Side-chain swaps in a minibinder against ribosome-recycling factor

The target was ribosome-recycling factor from Alphaproteobacteria.

Target sequence: MNFDELNNKMNSSITHFEKELSSLRTSRANPTILDNVLVDAYGSKTPINQLGNISVPDPSTITIQVWDSNLIKSIENSIIESSLGINPQSDGTLIRLPIPKLSEERRQELTKVASQYSESAKVSIRNIRREAIDNEKNEKKENKTSEDELKKNSNKIQEITDQYIKKIDSIYEKKKKDILTV

Starting minibinder sequence: SEEEADRAFERNARFFPLEELEQGAQFFVGFMRRVRRDASPEAWERAQRHFRIYLRVIAEARRREERAQ

The two are predicted to dock like this:
Amino acid sequence: MNFDELNNKMNSSITHFEKELSSLRTSRANPTILDNVLVDAYGSKTPINQLGNISVPDPSTITIQVWDSNLIKSIENSIIESSLGINPQSDGTLIRLPIPKLSEERRQELTKVASQYSESAKVSIRNIRREAIDNEKNEKKENKTSEDELKKNSNKIQEITDQYIKKIDSIYEKKKKDILTV
Amino acid sequence: SEEEADRAFERNARFFPLEELEQGAQFFVGFMRRVRRDASPEAWERAQRHFRIYLRVIAEARRREERAQ
Repeated sequence: MNFDELNNKMNSSITHFEKELSSLRTSRANPTILDNVLVDAYGSKTPINQLGNISVPDPSTITIQVWDSNLIKSIENSIIESSLGINPQSDGTLIRLPIPKLSEERRQELTKVASQYSESAKVSIRNIRREAIDNEKNEKKENKTSEDELKKNSNKIQEITDQYIKKIDSIYEKKKKDILTV
Repeated sequence: SEEEADRAFERNARFFPLEELEQGAQFFVGFMRRVRRDASPEAWERAQRHFRIYLRVIAEARRREERAQ
């Protein structure tokens, strides 16, 4: 059995889960939330950090010091069109991004969405486990492997599965804590 | 006006931490190269003025930190 392939498939599920969690906005200002915003600047799609300085002067505000004032509108439009739900406010060459605080009710709703994502990731992990075990059963049925090899490999598959389930739980609890932190 | 925009740029740059200005400088150089290649002469002139201001703000902030040591 090629356990590297098993780990690769399970890691892909983790990567997808982490991507889903990153879409859940928290109350805390962080310059990295702008990493995926691309601005049409002089004919090319450009990350904001190549068009200005990004700072977090307080936990509820991101500021952008734009290097070319003629790009302010383009940067604002790109942020508005993003999935971030942030309404930029410009002042001269500075763009301010107020990060609204989330209500307790909204924070609880986001933890439920994060929990749903974690359960979907676990389902994906369990499906990968099932396919791996079924393949090992077929190998034994075709006399390519022994009953002892089937047991050994199945135990290893389960051990790896448990590690990834634990990893999903750890990632979820970290995100939950982040969402609930005021 | 461009004069007002230049003054606002300098004013706002002075409130950024030195570390953030220094980290941004190499990206600003990349921005300048794109503006020279792809943008109007007016945009290039504006970018040059703002970069000179940016470097001046960094130099002044470095001198303040050296005196405070």

All structures and binding outcomes here are computed predictions, and none comes from an assay.

F28L was predicted to impair binding severely relative to the starting design, the first baseline. In the binder's second helix, Phe28 had rested against the target's Trp67, and with leucine no reliable complex emerged. The smaller, nonaromatic side chain probably could not replace a ring against the broad face of tryptophan.

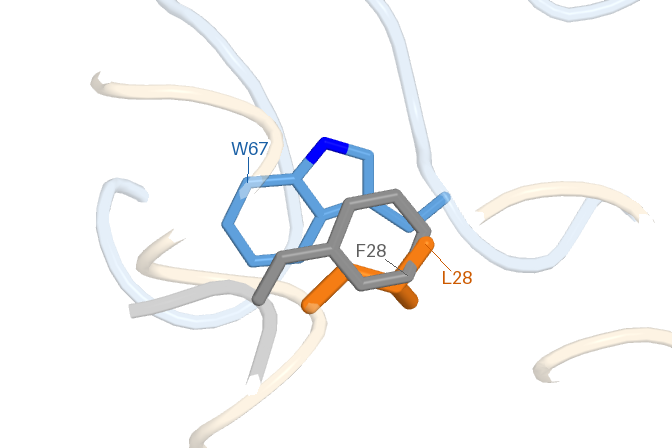
F28L overlaid on the baseline pose near Trp67, with the old side chain gray, the new one orange and the target blue. Throughout, dashed lines are the polar contacts of just the one model drawn; the description keeps to bonds found in a majority of the models.

E20D left predicted affinity essentially unchanged. Like the glutamate in the second helix, Asp20 hydrogen-bonded to the target's Ser55 and, through its backbone, to Asn53. The shorter acid apparently did the same job, and the baseline stayed.

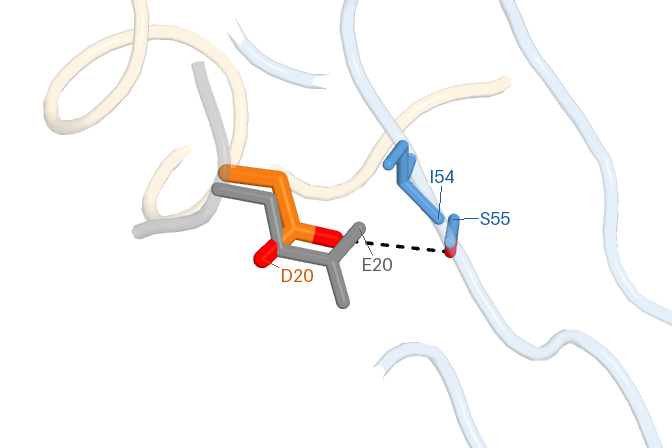
E20D beside the target's Ile54 and Ser55.

With R34Y+A39V, computed binding fell sharply. The binder's Arg34, in the second helix, had hydrogen-bonded to the side chain and backbone of target Gln50, while Ala39, in the following loop, lay against target Tyr42. The variant had no dependable placement. Losing arginine's flexible hydrogen-bond donor or crowding the loop could each explain this.

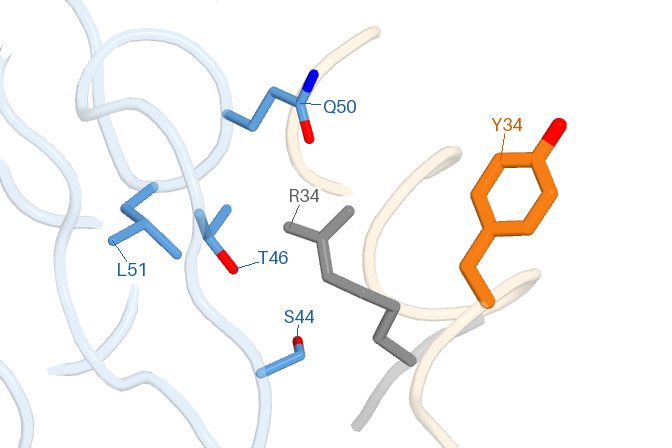
R34Y overlaid on the baseline pose near target Ser44, Thr46, Gln50 and Leu51.

N12S+F16Y was predicted to weaken binding greatly. Asn12, in the binder's first helix, had hydrogen-bonded to target Thr93 and touched Leu94. Phe16, in the next loop, had nestled among the target's Asn53, Ser55, Gln65 and Leu94. The variant could not be placed with confidence, perhaps because serine was too short or tyrosine's hydroxyl did not fit.

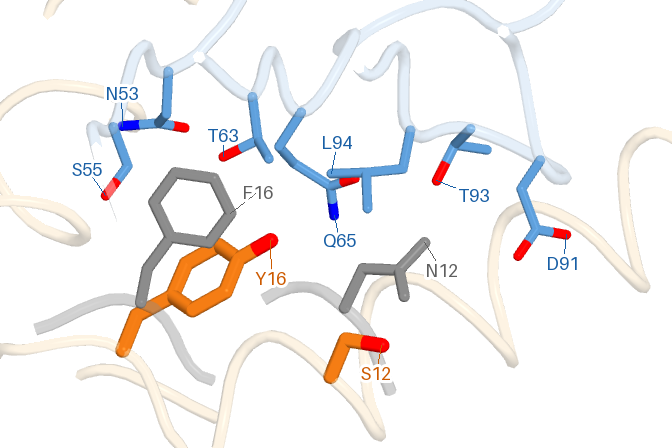
N12S+F16Y overlaid on the baseline pose near target Asn53, Ser55, Gln65, Thr93 and Leu94.

Predicted affinity was far lower for F9Y+A39L. The binder's first-helix Phe9 had lain against target Gln65, Trp67 and Thr93, with a backbone hydrogen bond to Gln65. No trustworthy complex formed. Either the added hydroxyl or the bulkier loop residue beside target Tyr42 may have been responsible.

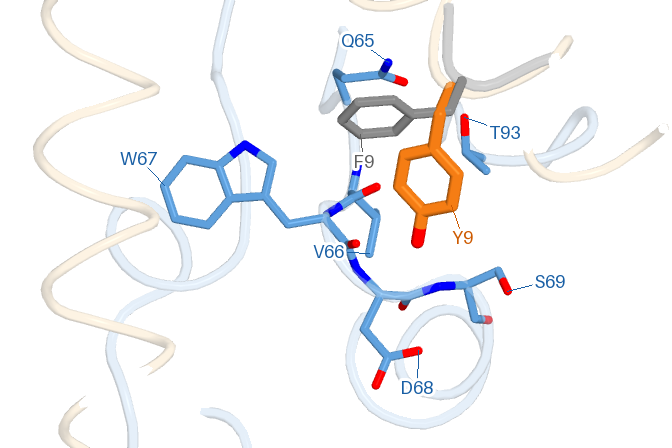
F9Y overlaid on the baseline pose near target Gln65, Trp67 and Thr93.

F31L+H50M was predicted to impair binding heavily. Phe31, in the binder's second helix, had sat among the target's Tyr42, Leu51, Trp67, Asp68 and Leu71, and His50, in the third, had hydrogen-bonded to the Trp67 backbone. The variant's position was uncertain. Leucine may have underfilled this largely hydrophobic patch, and methionine could not supply histidine's hydrogen bond.

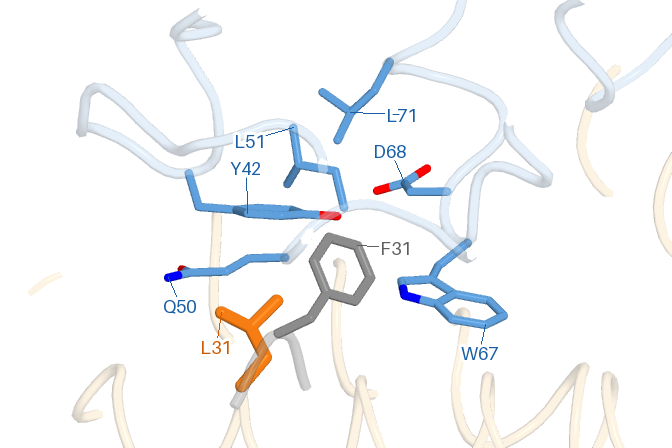
F31L among target Tyr42, Leu51, Trp67, Asp68 and Leu71.

For A5F+A39E, computed binding went down steeply. Ala5, in the binder's first helix, had only grazed target Ser69 and Thr93. With a large ring there and a charge on the loop facing target Tyr42, no convincing complex appeared, and the effects of the two swaps could not be separated.

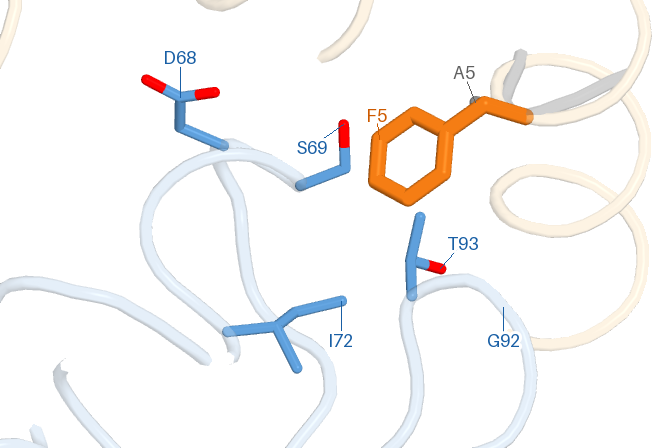
A5F overlaid on the baseline pose near target Ser69 and Thr93.

Y54D made predicted affinity much lower. The binder's third-helix Tyr54 had both leaned on and hydrogen-bonded to target Asn53, whereas the variant found no reliable placement. Aspartate can accept hydrogen bonds, but it probably lacked the reach and surface of the ring.

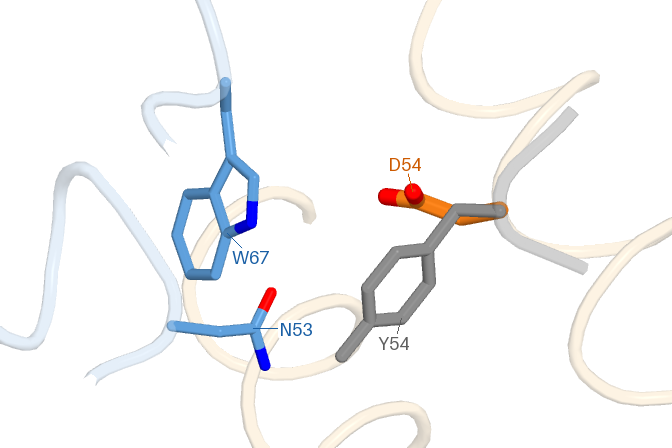
Y54D overlaid on the baseline pose near target Asn53 and Trp67.

Q23R+Q26E was predicted to strengthen binding and became the baseline. Neither second-helix position touched the target steadily before or after. The binder's Arg34, however, gave up its bond to the target's Gln50 backbone, hydrogen-bonded to Ser44 and the Ala41 backbone, and settled against Thr46. Binder Arg46 lost contact with target Asn70. Opposite charges about a turn apart can steady a helix, so the benefit may have been indirect.

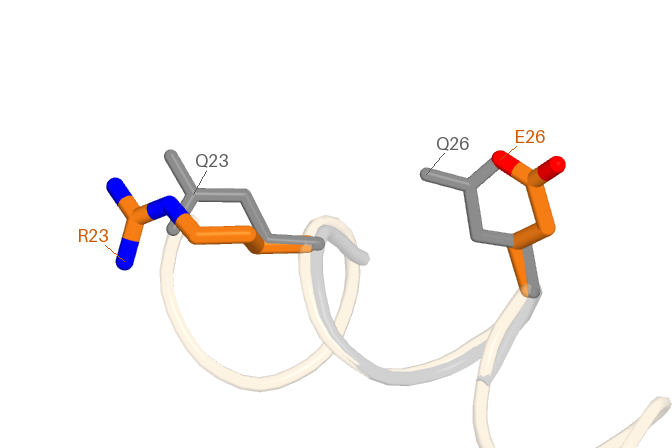
Q23R+Q26E, with no target residue near enough to draw.

H50Y was predicted to improve binding and was carried into the baseline. The binder's histidine had hydrogen-bonded to the target's Trp67 backbone, while Tyr50 instead lay against Trp67, Asp68 and Thr93. Binder Asn12 also lost its hydrogen bond to Thr93. The larger ring's packing seemingly outweighed the lost polar contacts.

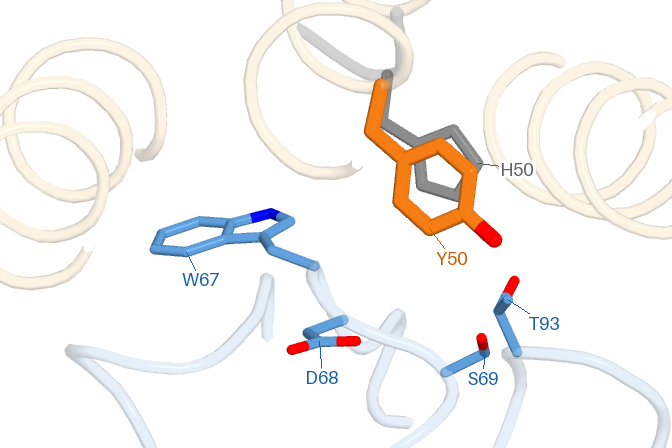
H50Y beside target Trp67, Asp68, Ser69 and Thr93.

N12D+R46E was predicted to weaken binding drastically. In the baseline, binder Asn12 touched target Leu94, and Arg46, in the third helix, formed a salt bridge with target Asp68 and again touched Asn70. The variant had no credible placement. It broke the salt bridge and added acids near the target's Asp68 and Asp91, but neither swap could be singled out.

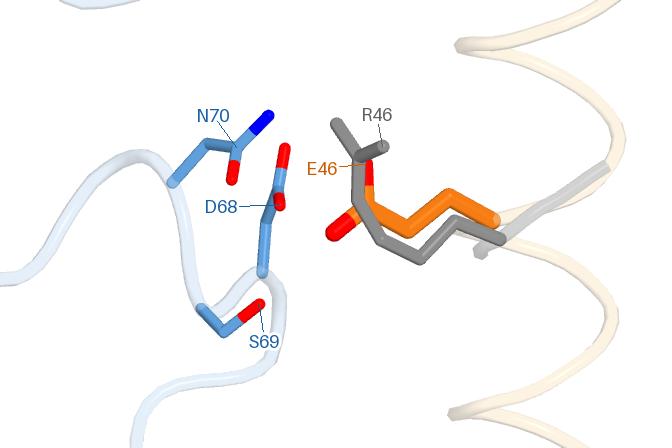
R46E overlaid on the baseline pose near target Asp68, Ser69 and Asn70.

F16M sent computed binding far down. The binder's loop phenylalanine had fitted against target Asn53, Ser55, Gln65 and Leu94, and methionine gave no dependable complex. Hydrophobicity alone was apparently insufficient at a site that seemed to suit a flat, rigid ring.

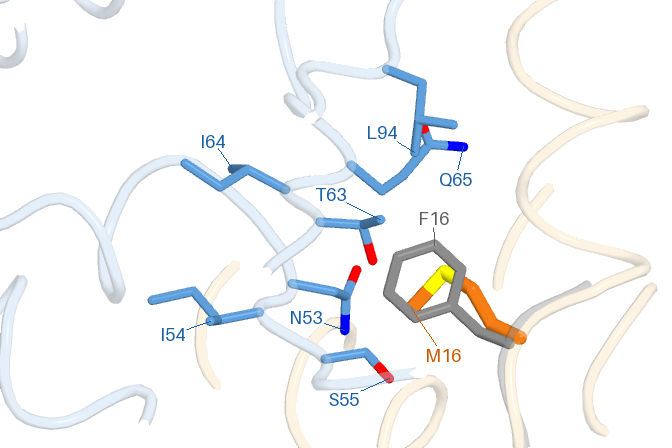
F16M overlaid on the baseline pose near target Asn53, Ser55, Gln65 and Leu94.

Predicted affinity was higher with F27Q+R33E+R46E, which became the baseline. In the binder's second helix, Gln27 kept phenylalanine's contact with target Trp67 and added Gln50, while position 33 still had no lasting contact. Glu46 traded the salt bridge for hydrogen bonds to the side chain and backbone of target Ser69, despite the like charge of nearby Asp68.

Elsewhere, binder Phe16 gained target Ile54, while Phe9 lost Thr93, Val35 lost Tyr42 and Tyr50 lost Trp67. No single swap could be credited, but the salt bridge was dispensable in this setting, which cast suspicion on N12D in the earlier pair.

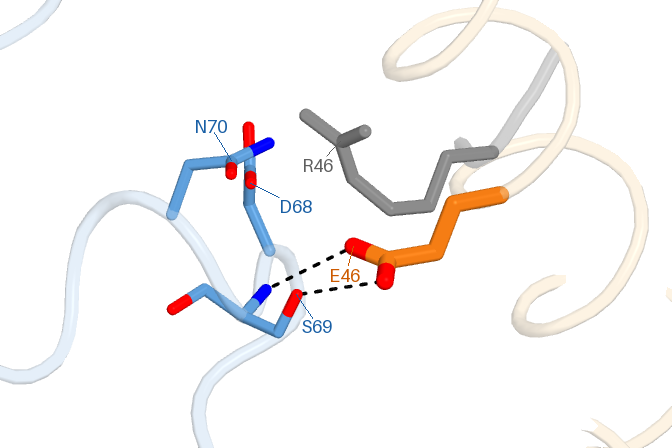
R46E beside target Asp68, Ser69 and Asn70.

N12D+E45A+R67A was predicted to impair binding substantially. Binder Asp12 kept the contact with target Leu94 and added hydrogen bonds to Thr93, while third-helix positions 45 and 67 remained without steady contacts. The binder's Phe9 regained Thr93 and Glu20 engaged Ser55, but Phe16 lost Ile54, Phe31 lost Leu71 and Tyr50 lost Thr93. The new hydrogen bonds may not have compensated for that lost packing. Both variants carrying Asp12 fared poorly, possibly through repulsion from target Asp91, though the swap was never tried alone.

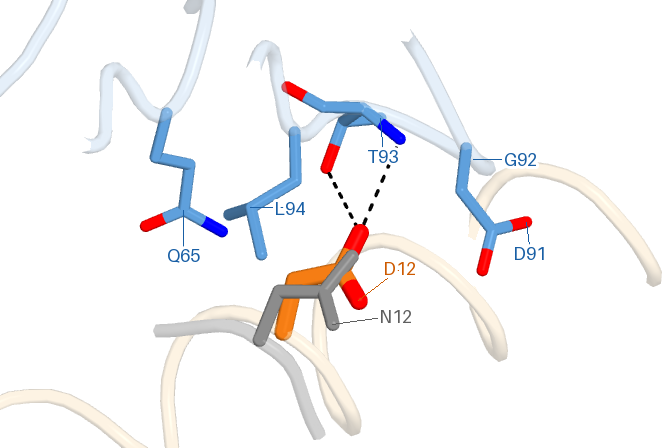
N12D beside target Asp91, Thr93 and Leu94.

With L21I, predicted affinity was far lower. Leu21, in the binder's second helix, had only brushed target Asn53, yet the variant could not be placed reliably. So faint a contact did not explain the loss, and leucine's shape may instead have mattered within the binder.

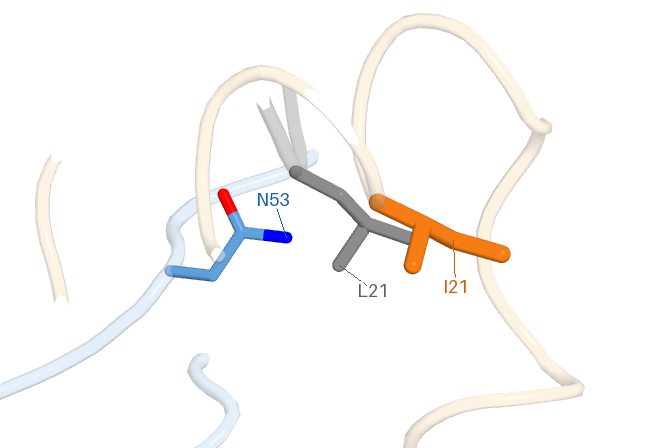
L21I near target Asn53.

A39Y+Y50L was predicted to weaken binding severely. Binder Ala39 had touched target Tyr42, and Tyr50 had rested on Thr93. No convincing complex remained, perhaps because the loop was crowded or position 50 had lost its ring. Every larger residue at position 39 had accompanied a steep predicted loss, though always alongside another swap.

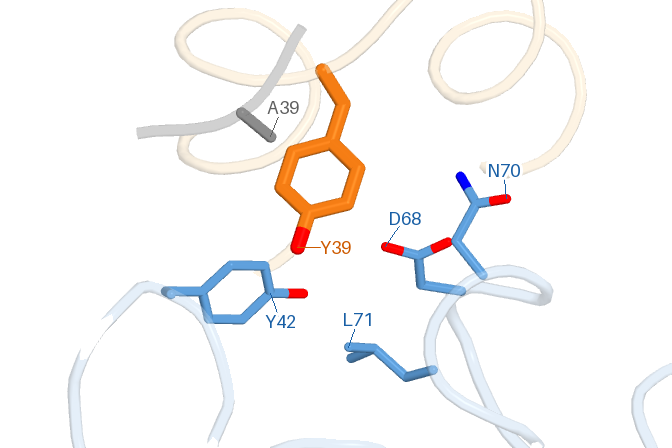
A39Y beside target Tyr42, Asp68, Asn70 and Leu71.

Computed binding dropped a long way with L21Y. Binder Tyr21 merely skimmed target Asn53 and Gln65. The binder's Phe15 gained Leu94 and Val35 regained Tyr42, but Arg34 lost its hydrogen bonds to Thr46 and the Ala41 backbone. Together with L21I, this suggested that leucine helped hold the binder's interface in shape.

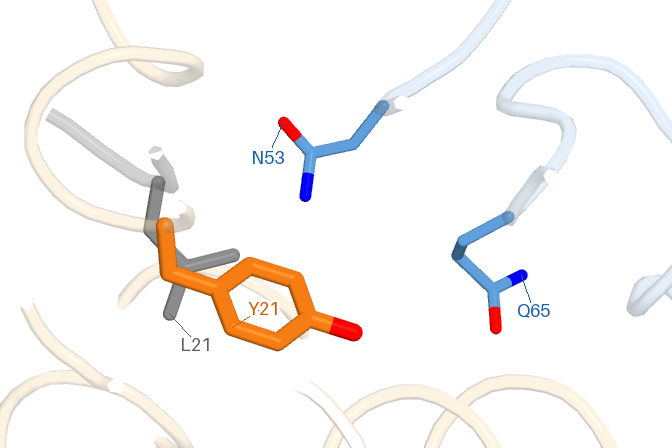
L21Y near target Asn53 and Gln65.

The best design overall carried Q23R+Q26E+F27Q+R33E+R46E+H50Y. Its predicted affinity was far higher than the starting design's, and its interface was modelled with confidence.

Final sequence: SEEEADRAFERNARFFPLEELERGAEQFVGFMERVRRDASPEAWEEAQRYFRIYLRVIAEARRREERAQ

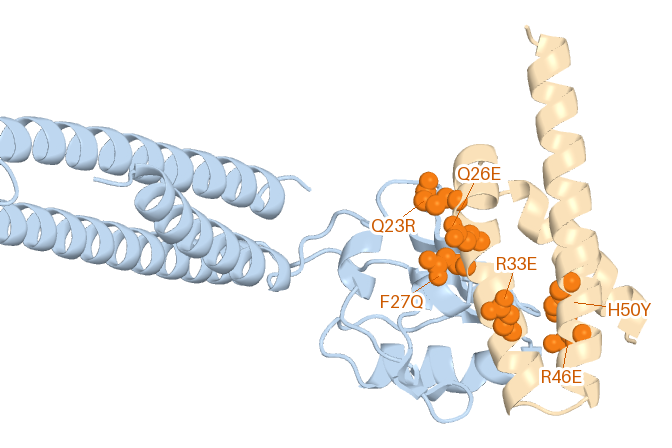
The final complex, with the target pale blue, the binder pale orange and the side chains that differ from the start as orange spheres.

The predictions favored aromatic binder residues against the target's Trp67 and the nearby strands. Single swaps supported Phe28 against Trp67, Phe16 across the surface around Ser55, Gln65 and Leu94, Tyr54 at Asn53, and Tyr50, which ended up against Thr93. Phe9 by the target's Gln65 and Trp67, and Phe31 in the patch around Tyr42, Leu51 and Leu71, also looked worth keeping, although they were changed only in pairs.

Around these rings, the predictions favored polar binder side chains: either acid at position 20 near target Asn53, Arg34 reaching Ala41 and Thr46, and, as part of a group of swaps, Gln27 by Gln50 and Glu46 bonding to Ser69. Opposite charges at positions 23 and 26 were favored without touching the target. The clearest things to avoid were losing the rings at positions 16, 28 or 54 and replacing Leu21. On less direct evidence, the predictions also favored keeping position 39 small and position 12 uncharged.